# Design review: an antibody Fv against bacterial thioredoxin

Target, bacterial thioredoxin: MSDAIVHTSDASFEQDVLTADGPVLVDFWAAWCGPCKMIAPVLDELAQEYEGKIKICKMDVDANKETPAKFNIRGIPTLIIFKNGSAEGTKVGALSKAQLKEFIDANV

Starting Fv: VH: QVQLVQSGAEVKKPGASVKVSCKASGYTRNIKVIHWVRQAPGQGLEWMGNIYRDGVVINYAEKFKNRVTMTRDTSISTAYMELSRLRSDDTAVYYCARLGGKNALDYWGQGTLVTVSS VL: DIVMTQSPLSLPVTPGEPASISCRSSQNLVDRNGNNRLEWYLQKPGQSPQLLIYKASNRASGVPDRFSGSGSGTDFTLKISRVEAEDVGVYYCFQNFQGSRTFGQGTKVEIK

Here is the predicted structure of the unmutated complex.
Amino acid sequence: MSDAIVHTSDASFEQDVLTADGPVLVDFWAAWCGPCKMIAPVLDELAQEYEGKIKICKMDVDANKETPAKFNIRGIPTLIIFKNGSAEGTKVGALSKAQLKEFIDANV
Amino acid sequence: QVQLVQSGAEVKKPGASVKVSCKASGYTRNIKVIHWVRQAPGQGLEWMGNIYRDGVVINYAEKFKNRVTMTRDTSISTAYMELSRLRSDDTAVYYCARLGGKNALDYWGQGTLVTVSS
Amino acid sequence: DIVMTQSPLSLPVTPGEPASISCRSSQNLVDRNGNNRLEWYLQKPGQSPQLLIYKASNRASGVPDRFSGSGSGTDFTLKISRVEAEDVGVYYCFQNFQGSRTFGQGTKVEIK
Repeated sequence: MSDAIVHTSDASFEQDVLTADGPVLVDFWAAWCGPCKMIAPVLDELAQEYEGKIKICKMDVDANKETPAKFNIRGIPTLIIFKNGSAEGTKVGALSKAQLKEFIDANV
Repeated sequence: QVQLVQSGAEVKKPGASVKVSCKASGYTRNIKVIHWVRQAPGQGLEWMGNIYRDGVVINYAEKFKNRVTMTRDTSISTAYMELSRLRSDDTAVYYCARLGGKNALDYWGQGTLVTVSS
Repeated sequence: DIVMTQSPLSLPVTPGEPASISCRSSQNLVDRNGNNRLEWYLQKPGQSPQLLIYKASNRASGVPDRFSGSGSGTDFTLKISRVEAEDVGVYYCFQNFQGSRTFGQGTKVEIK
């Protein structure tokens, strides 16, 4: 299973993200989003590299309307890091691997 | 280690609102969620809702969703539950409880008696 | 909402004897991490509720080992191997799955 990345939904977000034991990075994306596709393989790499340090989840904003609205997702990709039931950091737009690592490191 | 101290008892008339506070002290970083639970005299526990630490995710029980508002002020480690349009069957003890690191309600406030009478 | 049904609702006991309380949920309580999101609480007379069991079978800190929880999915049991006088009160099961939470009706345990 690819296995390291969790595909979360409105129905499972509490369990996947908010009550998780450690920090969680959530990627809000859609299939039509070119920049989202550009960072997808980078997130797959980082999920392996940061195993045990941060959990990576993805939420399809077309299939899930409630959670993106609650967090005021205005553009995609949007990356949010959650810790202890709270959003702790946000980045909007495609980021390089180096930028993503910097974002993760600043928030774990 | 964690203490939840609630505001004092209140007497209200029908149609009024009440706002109960729940202040956390001690090791508060592990408080992911504050839950609100009430108990009418001689009755069982009734879950009212919960609020996550950043105040963005809130779940309300269907029975209360049109009359209850839950908020948090993290700067003073305090959660609030406000119940509006009170009626006599809202007379109850109101509890706050935290969801901690084991994802269970391991610490409870002392309870706040709210009496609604004409 | 997930309906939680306790049985019995009243349980008179003789000290030193075992007691058993059943709790059934209208939906499966196993979460995406494989945990049963079922908790047991005791409310002693005049006190706030206190956690006894979390994730169906784990005793909370300070809870005597005469208390044990079991079950999975929709059917759960709390057992007290030897009831003591301080065990009187109302026992509640609670589903802490996600979204809207619910308590069972409560089981009043009292000395007969």

The site centres on a helical stretch of the target carrying F13, E14, Q15, D16, L18 and T19. Around it lie T67, K70 and F71 on another helix, and a hairpin running from K83 to E88. Numbering is sequential along each chain, not by an antibody scheme.

All structures and binding outcomes here are computed, not measured. Each trial mutates the parent sequence, meaning the best design so far, and is compared with it.

## 1. Light-chain Q98Y

Light-chain Q98, in CDR-L3, hydrogen-bonds to target Q15 and the A11 backbone, and rests against E14 and Q15. With tyrosine here, predicted binding persists essentially unchanged, and the parent sequence stays.

The ring loses both hydrogen bonds but still covers target E14 and Q15 and reaches T19. The broader contact may offset the lost bonds.

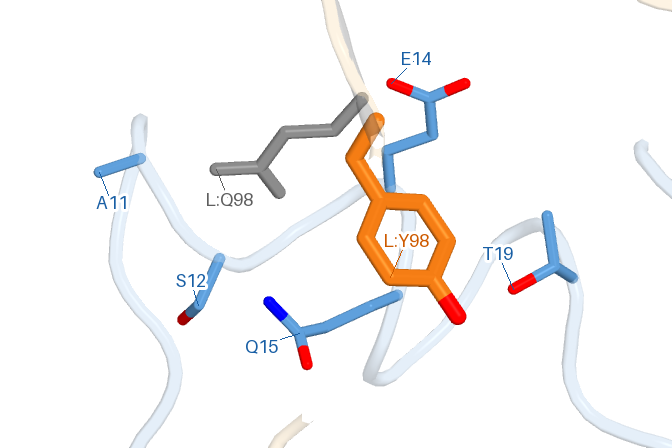
Light-chain Q98Y, with the old side chain in gray, the new one in orange, and target A11, S12, E14, Q15 and T19 in blue. Only one of the repeated predictions is pictured each time, with dashes for its possible hydrogen bonds; only those that persist from model to model count as bonds in the text.

## 2. Light-chain Q98H

Histidine replaces the same glutamine, which bridges target A11 and Q15. Put simply, the binder is predicted to stick less tightly, so Q98 remains.

Histidine keeps the bond to the target A11 backbone and touches A11 and E14, but leaves Q15. Since tyrosine gives up the A11 bond at no clear cost, contact with Q15 seems the more important job.

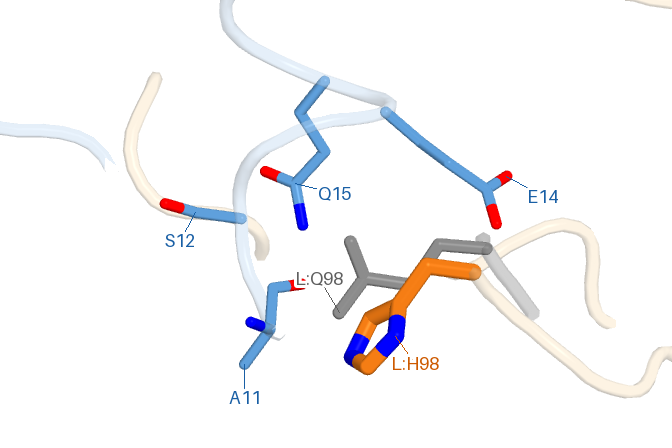
Light-chain Q98H beside target A11, S12, E14 and Q15.

## 3. Heavy-chain R29E

Heavy-chain R29, in CDR-H1, only grazes target N84. Reversing its charge is expected to make the binder neither tighter nor looser, and the mutation is not kept.

Glutamate is just as marginal. The position is probably too peripheral for its charge to matter.

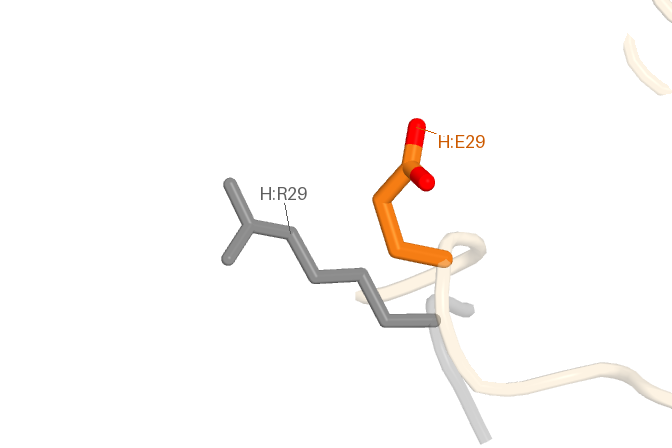
Heavy-chain R29E, with no target residue close enough to be drawn.

## 4. Light-chain R32I

Light-chain R32, in CDR-L1, forms a salt bridge with target D16, lies against S12, and hydrogen-bonds to the H7 backbone and, through its own backbone, to Q15. Isoleucine sharply reduces predicted engagement and is discarded.

The modelled placement is too uncertain to describe new contacts. A short hydrocarbon side chain can neither pair with target D16 nor donate a hydrogen bond, which plausibly explains the loss.

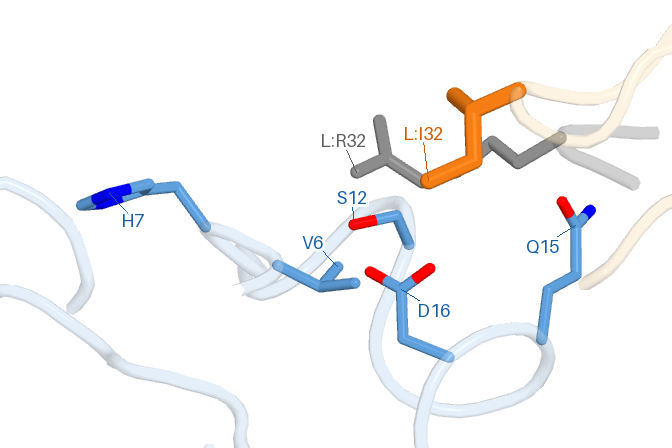
Light-chain R32I with target V6, H7, S12, Q15 and D16.

## 5. Heavy-chain V57F

Heavy-chain V57, in CDR-H2, sits against target L18 and F71. For the phenylalanine variant, the computed result is a gain in binding, and it becomes the parent sequence.

The ring keeps target L18 and, though it gives up F71, reaches E14 and K70. Valine apparently underfills this patch, where the carbon stems of charged residues can also support a ring.

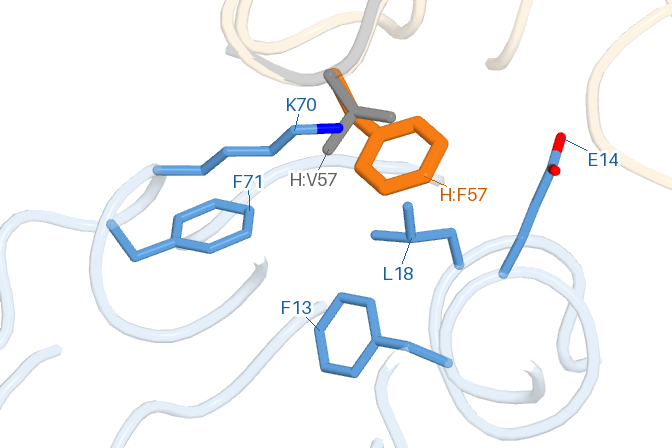
Heavy-chain V57F among target F13, E14, L18, K70 and F71.

## 6. Heavy-chain F57W

The newly placed heavy-chain F57 touches target E14, L18 and K70. Tryptophan is a further predicted improvement and is carried forward.

The indole retains those contacts, recovers target F71, and adds F13 and T67. The progression from valine through phenylalanine to tryptophan suggests a roomy hydrophobic hollow between the helices that rewards fuller burial.

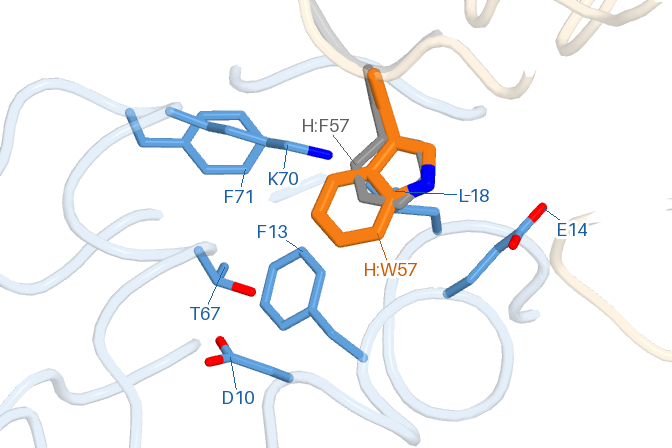
Heavy-chain F57W with target F13, E14, L18, T67, K70 and F71.

## 7. Light-chain R101F

Light-chain R101, in CDR-L3, forms a salt bridge with target E14. With phenylalanine, predicted binding deteriorates severely, so the arginine stays.

The ring hardly meets target E14, and contacts shift elsewhere, including loss of the bond from heavy-chain D54 to the target A87 backbone. E14 is closely surrounded by the antibody, and covering a carboxylate without a countercharge is likely costly.

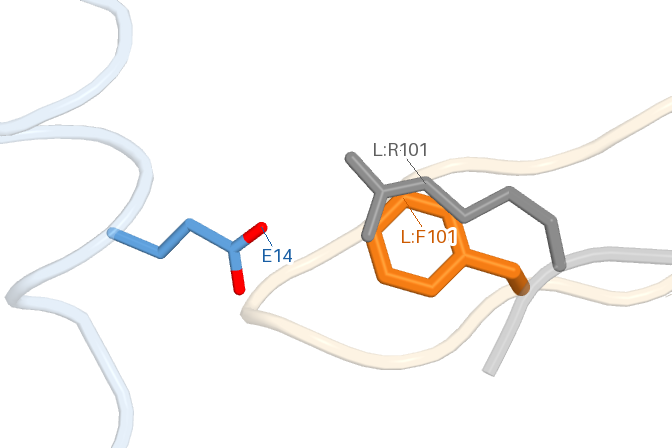
Light-chain R101F and target E14.

## 8. Heavy-chain D54S

Heavy-chain D54, in CDR-H2, leans on target S86 and hydrogen-bonds to the A87 backbone. Serine is predicted to make the binder hold less tightly and is not adopted.

Both contacts give way to a backbone-to-backbone bond with target G85, and heavy-chain V56 loses touch with target K70. Aspartate may hold this loop in register along the hairpin in a way the shorter serine cannot.

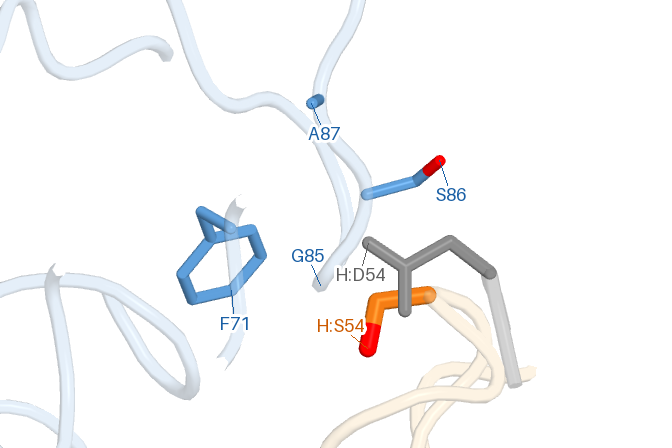
Heavy-chain D54S near target F71, G85, S86 and A87.

## 9. Heavy-chain L99D

Heavy-chain L99, in CDR-H3, makes only glancing contact with target T19. Aspartate is expected to give a tighter binder, and this variant becomes the parent sequence.

D99 has no consistent target contact, so its own interactions do not explain the gain. Heavy-chain K32 now also reaches target G85 and the L18 backbone, and light-chain D31 meets target Q15, while heavy-chain Y52 leaves target T19 and light-chain R32 loses its bond to target H7. The benefit may be indirect, through the positioning of nearby loops.

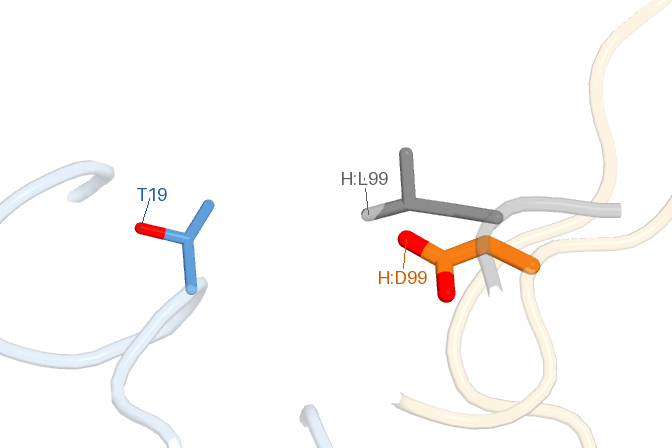
Heavy-chain L99D and target T19.

## 10. Heavy-chain R53K

Heavy-chain R53, in CDR-H2, forms a salt bridge with target E88, hydrogen-bonds to the N84 backbone and touches S86. With lysine, predicted engagement is comparable, and the parent sequence stands.

Lysine keeps only the target S86 contact, and heavy-chain K32 loses its bonds to the target T19 and A20 backbones. The contacts do not explain this tolerance, though polar bonds at an exposed edge can be worth little.

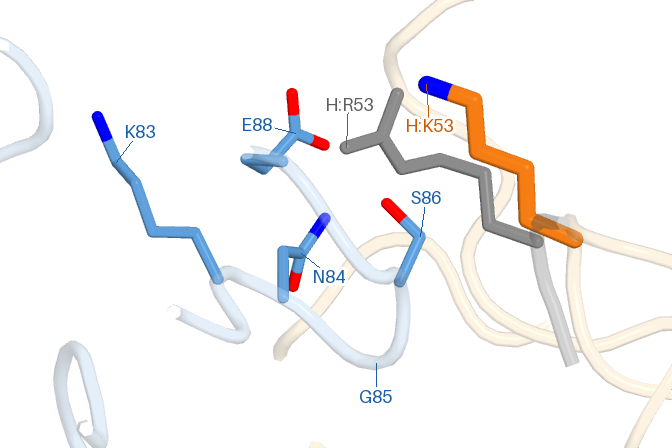
Heavy-chain R53K along target K83, N84, G85, S86 and E88.

## 11. Light-chain G99D

Light-chain G99, in CDR-L3, hydrogen-bonds to target E14 through its backbone. The aspartate variant is at parity with the parent sequence in predicted binding and is not kept.

The backbone bond survives, although a negative charge now sits near target E14. Neighbouring light-chain R101 may soften the repulsion.

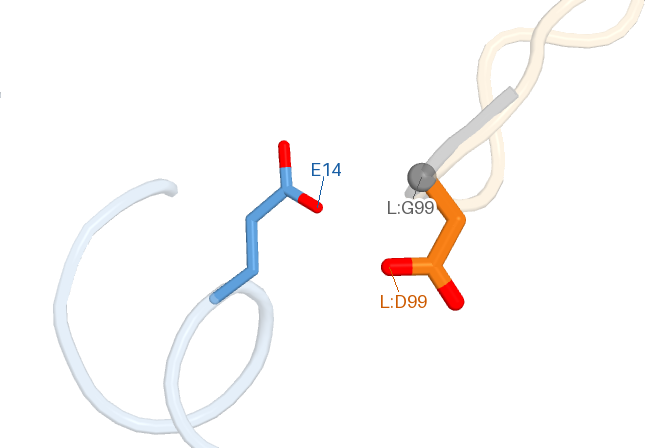
Light-chain G99D beside target E14.

## 12. Heavy-chain Y52L

Heavy-chain Y52, in CDR-H2, hydrogen-bonds to target E14 and lies against E14 and L18. Leucine is a major predicted setback and is dropped.

It touches only target L18, and heavy-chain K32 and R53 lose contacts as well. Tyrosine probably suits this spot because its ring covers nonpolar surface while its hydroxyl satisfies the carboxylate of target E14.

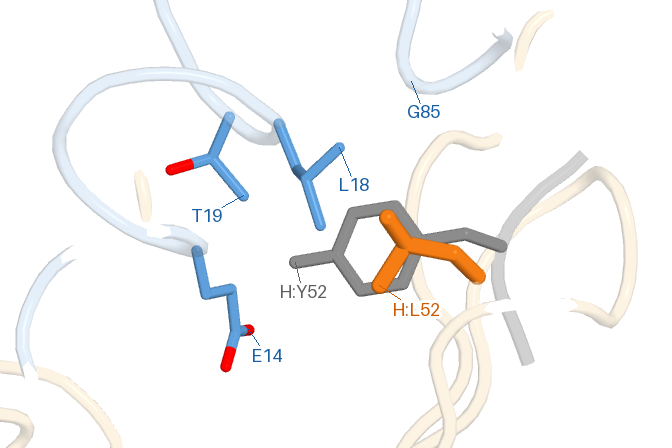
Heavy-chain Y52L with target E14, L18, T19 and G85.

## 13. Light-chain D31S

Light-chain D31, in CDR-L1, rests against target Q15. With serine, modelled binding deteriorates, so D31 is retained.

Serine scarcely reaches target Q15, and light-chain R32 and N33 each lose a contact with that residue too. The aspartate may help organise the whole loop around Q15.

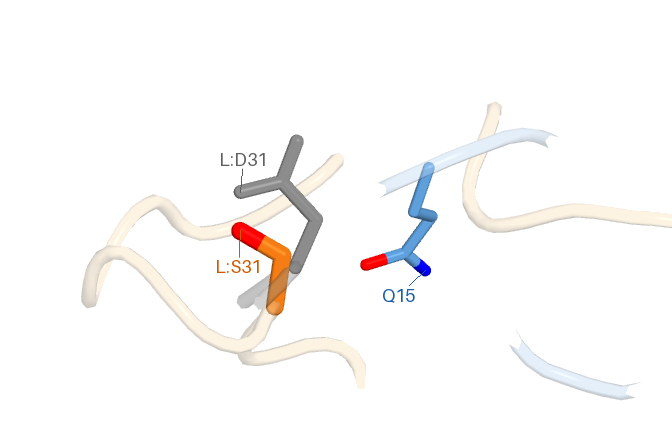
Light-chain D31S and target Q15.

## 14. Heavy-chain Y52I

Isoleucine now replaces the tyrosine that spans target E14 and L18. The binder is predicted to stick far less tightly, and Y52 stays.

Isoleucine touches target L18 and G85 but not E14, and heavy-chain R53 loses its salt bridge to target E88. Both aliphatic replacements abandon E14, suggesting that hydrophobicity alone is insufficient. Neither separates the value of the hydroxyl from that of the ring.

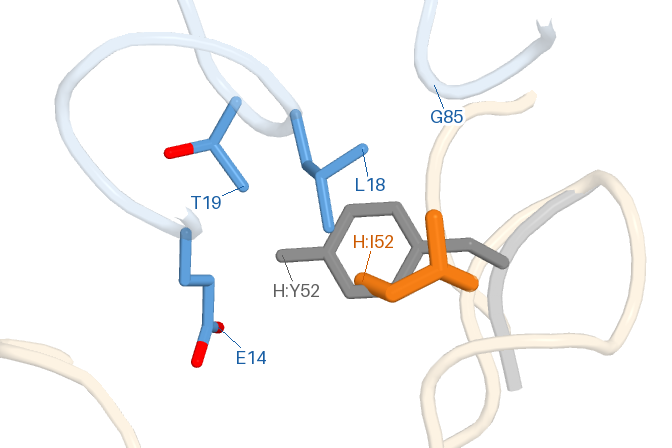
Heavy-chain Y52I with target E14, L18, T19 and G85.

## 15. Light-chain N33H

Light-chain N33, in CDR-L1, hydrogen-bonds to the target Q15 backbone. Histidine is expected to leave binding about as tight as before, and the parent sequence is unchanged.

Histidine makes the same bond, while light-chain D31 slips off target Q15. The position appears to have room for a larger polar side chain.

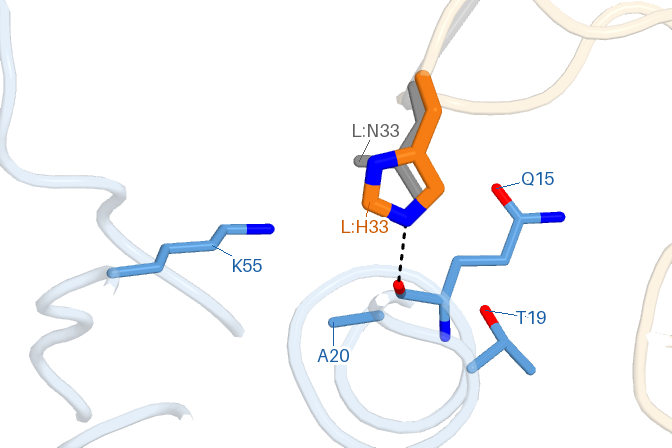
Light-chain N33H near target Q15, T19, A20 and K55.

## 16. Light-chain D31N

Asparagine replaces the aspartate lying against target Q15, keeping its shape but removing its charge. Predicted engagement is reduced, and the mutation is set aside.

N31 still touches target Q15 and even hydrogen-bonds to it, but light-chain N33 and heavy-chain K32 lose contacts. Since serine also fares worse, the carboxylate itself may matter, perhaps by steadying the loop that presents light-chain R32.

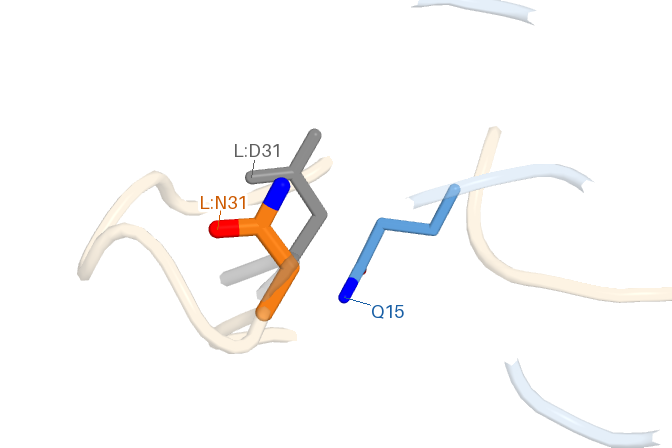
Light-chain D31N and target Q15.

## 17. Light-chain N33S

Serine shortens the asparagine that bonds to the target Q15 backbone. Computed binding is level with the parent sequence, which is retained.

Serine makes no lasting target contact, so that bond seems dispensable, and its loss alone is unlikely to explain the light-chain D31 results. Heavy-chain K32 also loses its target L18 and G85 contacts without clear cost, which cautions against crediting them for the heavy-chain L99D gain.

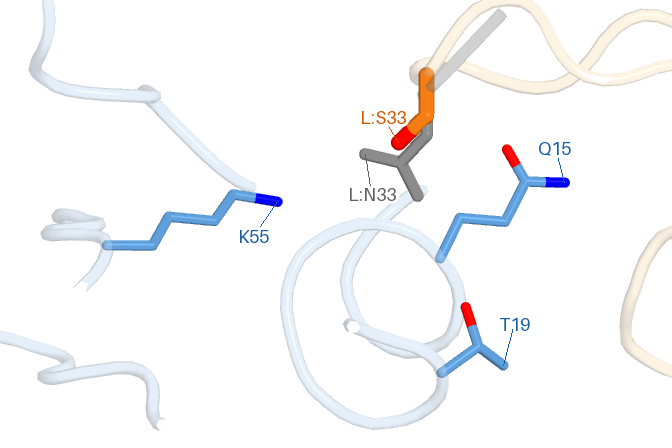
Light-chain N33S near target Q15, T19 and K55.

## 18. Light-chain Q98N

In the current parent sequence, light-chain Q98 bonds to the target A11 backbone and lies against Q15. Shortening it to asparagine is a large predicted setback, so glutamine stays.

Only a bond from its backbone to target Q15 appears in place of those contacts, and light-chain R32 loses its contact with target S12 and its backbone bond to Q15. Glutamine and tyrosine lie against Q15, whereas histidine and asparagine do not, so enough reach to cover that residue is the likely requirement.

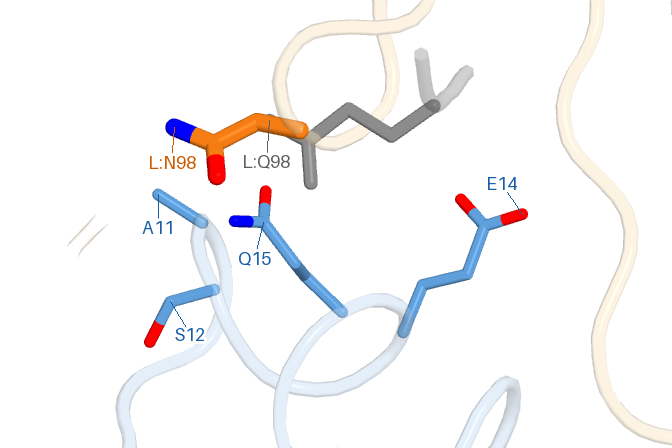
Light-chain Q98N beside target A11, S12, E14 and Q15.

## What this target wants

The best design comes from trial 9. It carries heavy-chain V57W and L99D with the light chain unchanged, has a confidently modelled interface, and is predicted to bind far better than the start.

Final Fv: VH: QVQLVQSGAEVKKPGASVKVSCKASGYTRNIKVIHWVRQAPGQGLEWMGNIYRDGVWINYAEKFKNRVTMTRDTSISTAYMELSRLRSDDTAVYYCARDGGKNALDYWGQGTLVTVSS VL: DIVMTQSPLSLPVTPGEPASISCRSSQNLVDRNGNNRLEWYLQKPGQSPQLLIYKASNRASGVPDRFSGSGSGTDFTLKISRVEAEDVGVYYCFQNFQGSRTFGQGTKVEIK

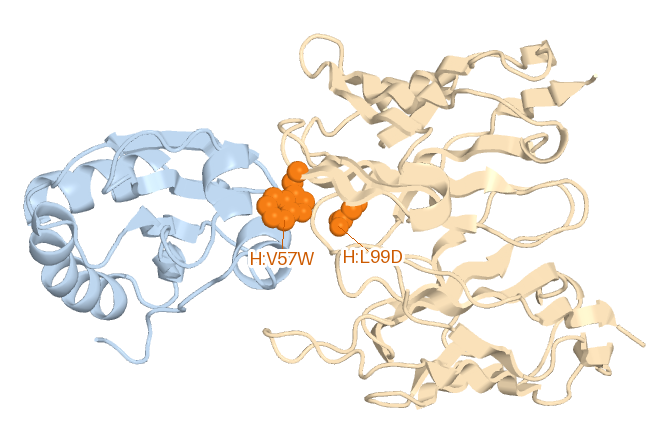
The final complex, with the target in pale blue, the binder in pale orange, and side chains that differ from the start as orange spheres.

The predictions favor a large aromatic at heavy-chain 57, with tryptophan the best of those tried, filling the hollow lined by target F13, L18, T67, K70 and F71. They also favor polar partners for the target's acids: heavy-chain Y52 and light-chain R101 for E14, and light-chain R32 for D16. The hydrophobic replacements tried at these positions all bring large predicted losses.

Around target Q15, the predictions favor aspartate at light-chain 31 and a long side chain, glutamine or tyrosine, at light-chain 98. Aspartate is also preferred to serine at heavy-chain 54, against the target hairpin, and to leucine at heavy-chain 99, for reasons that remain unclear.

Heavy-chain 29 and 53 and light-chain 33 and 99 tolerate the substitutions tried, without predicted gain. The changes to avoid are those that strip target E14 or D16 of a partner, neutralise light-chain D31, or shorten heavy-chain D54 or light-chain Q98.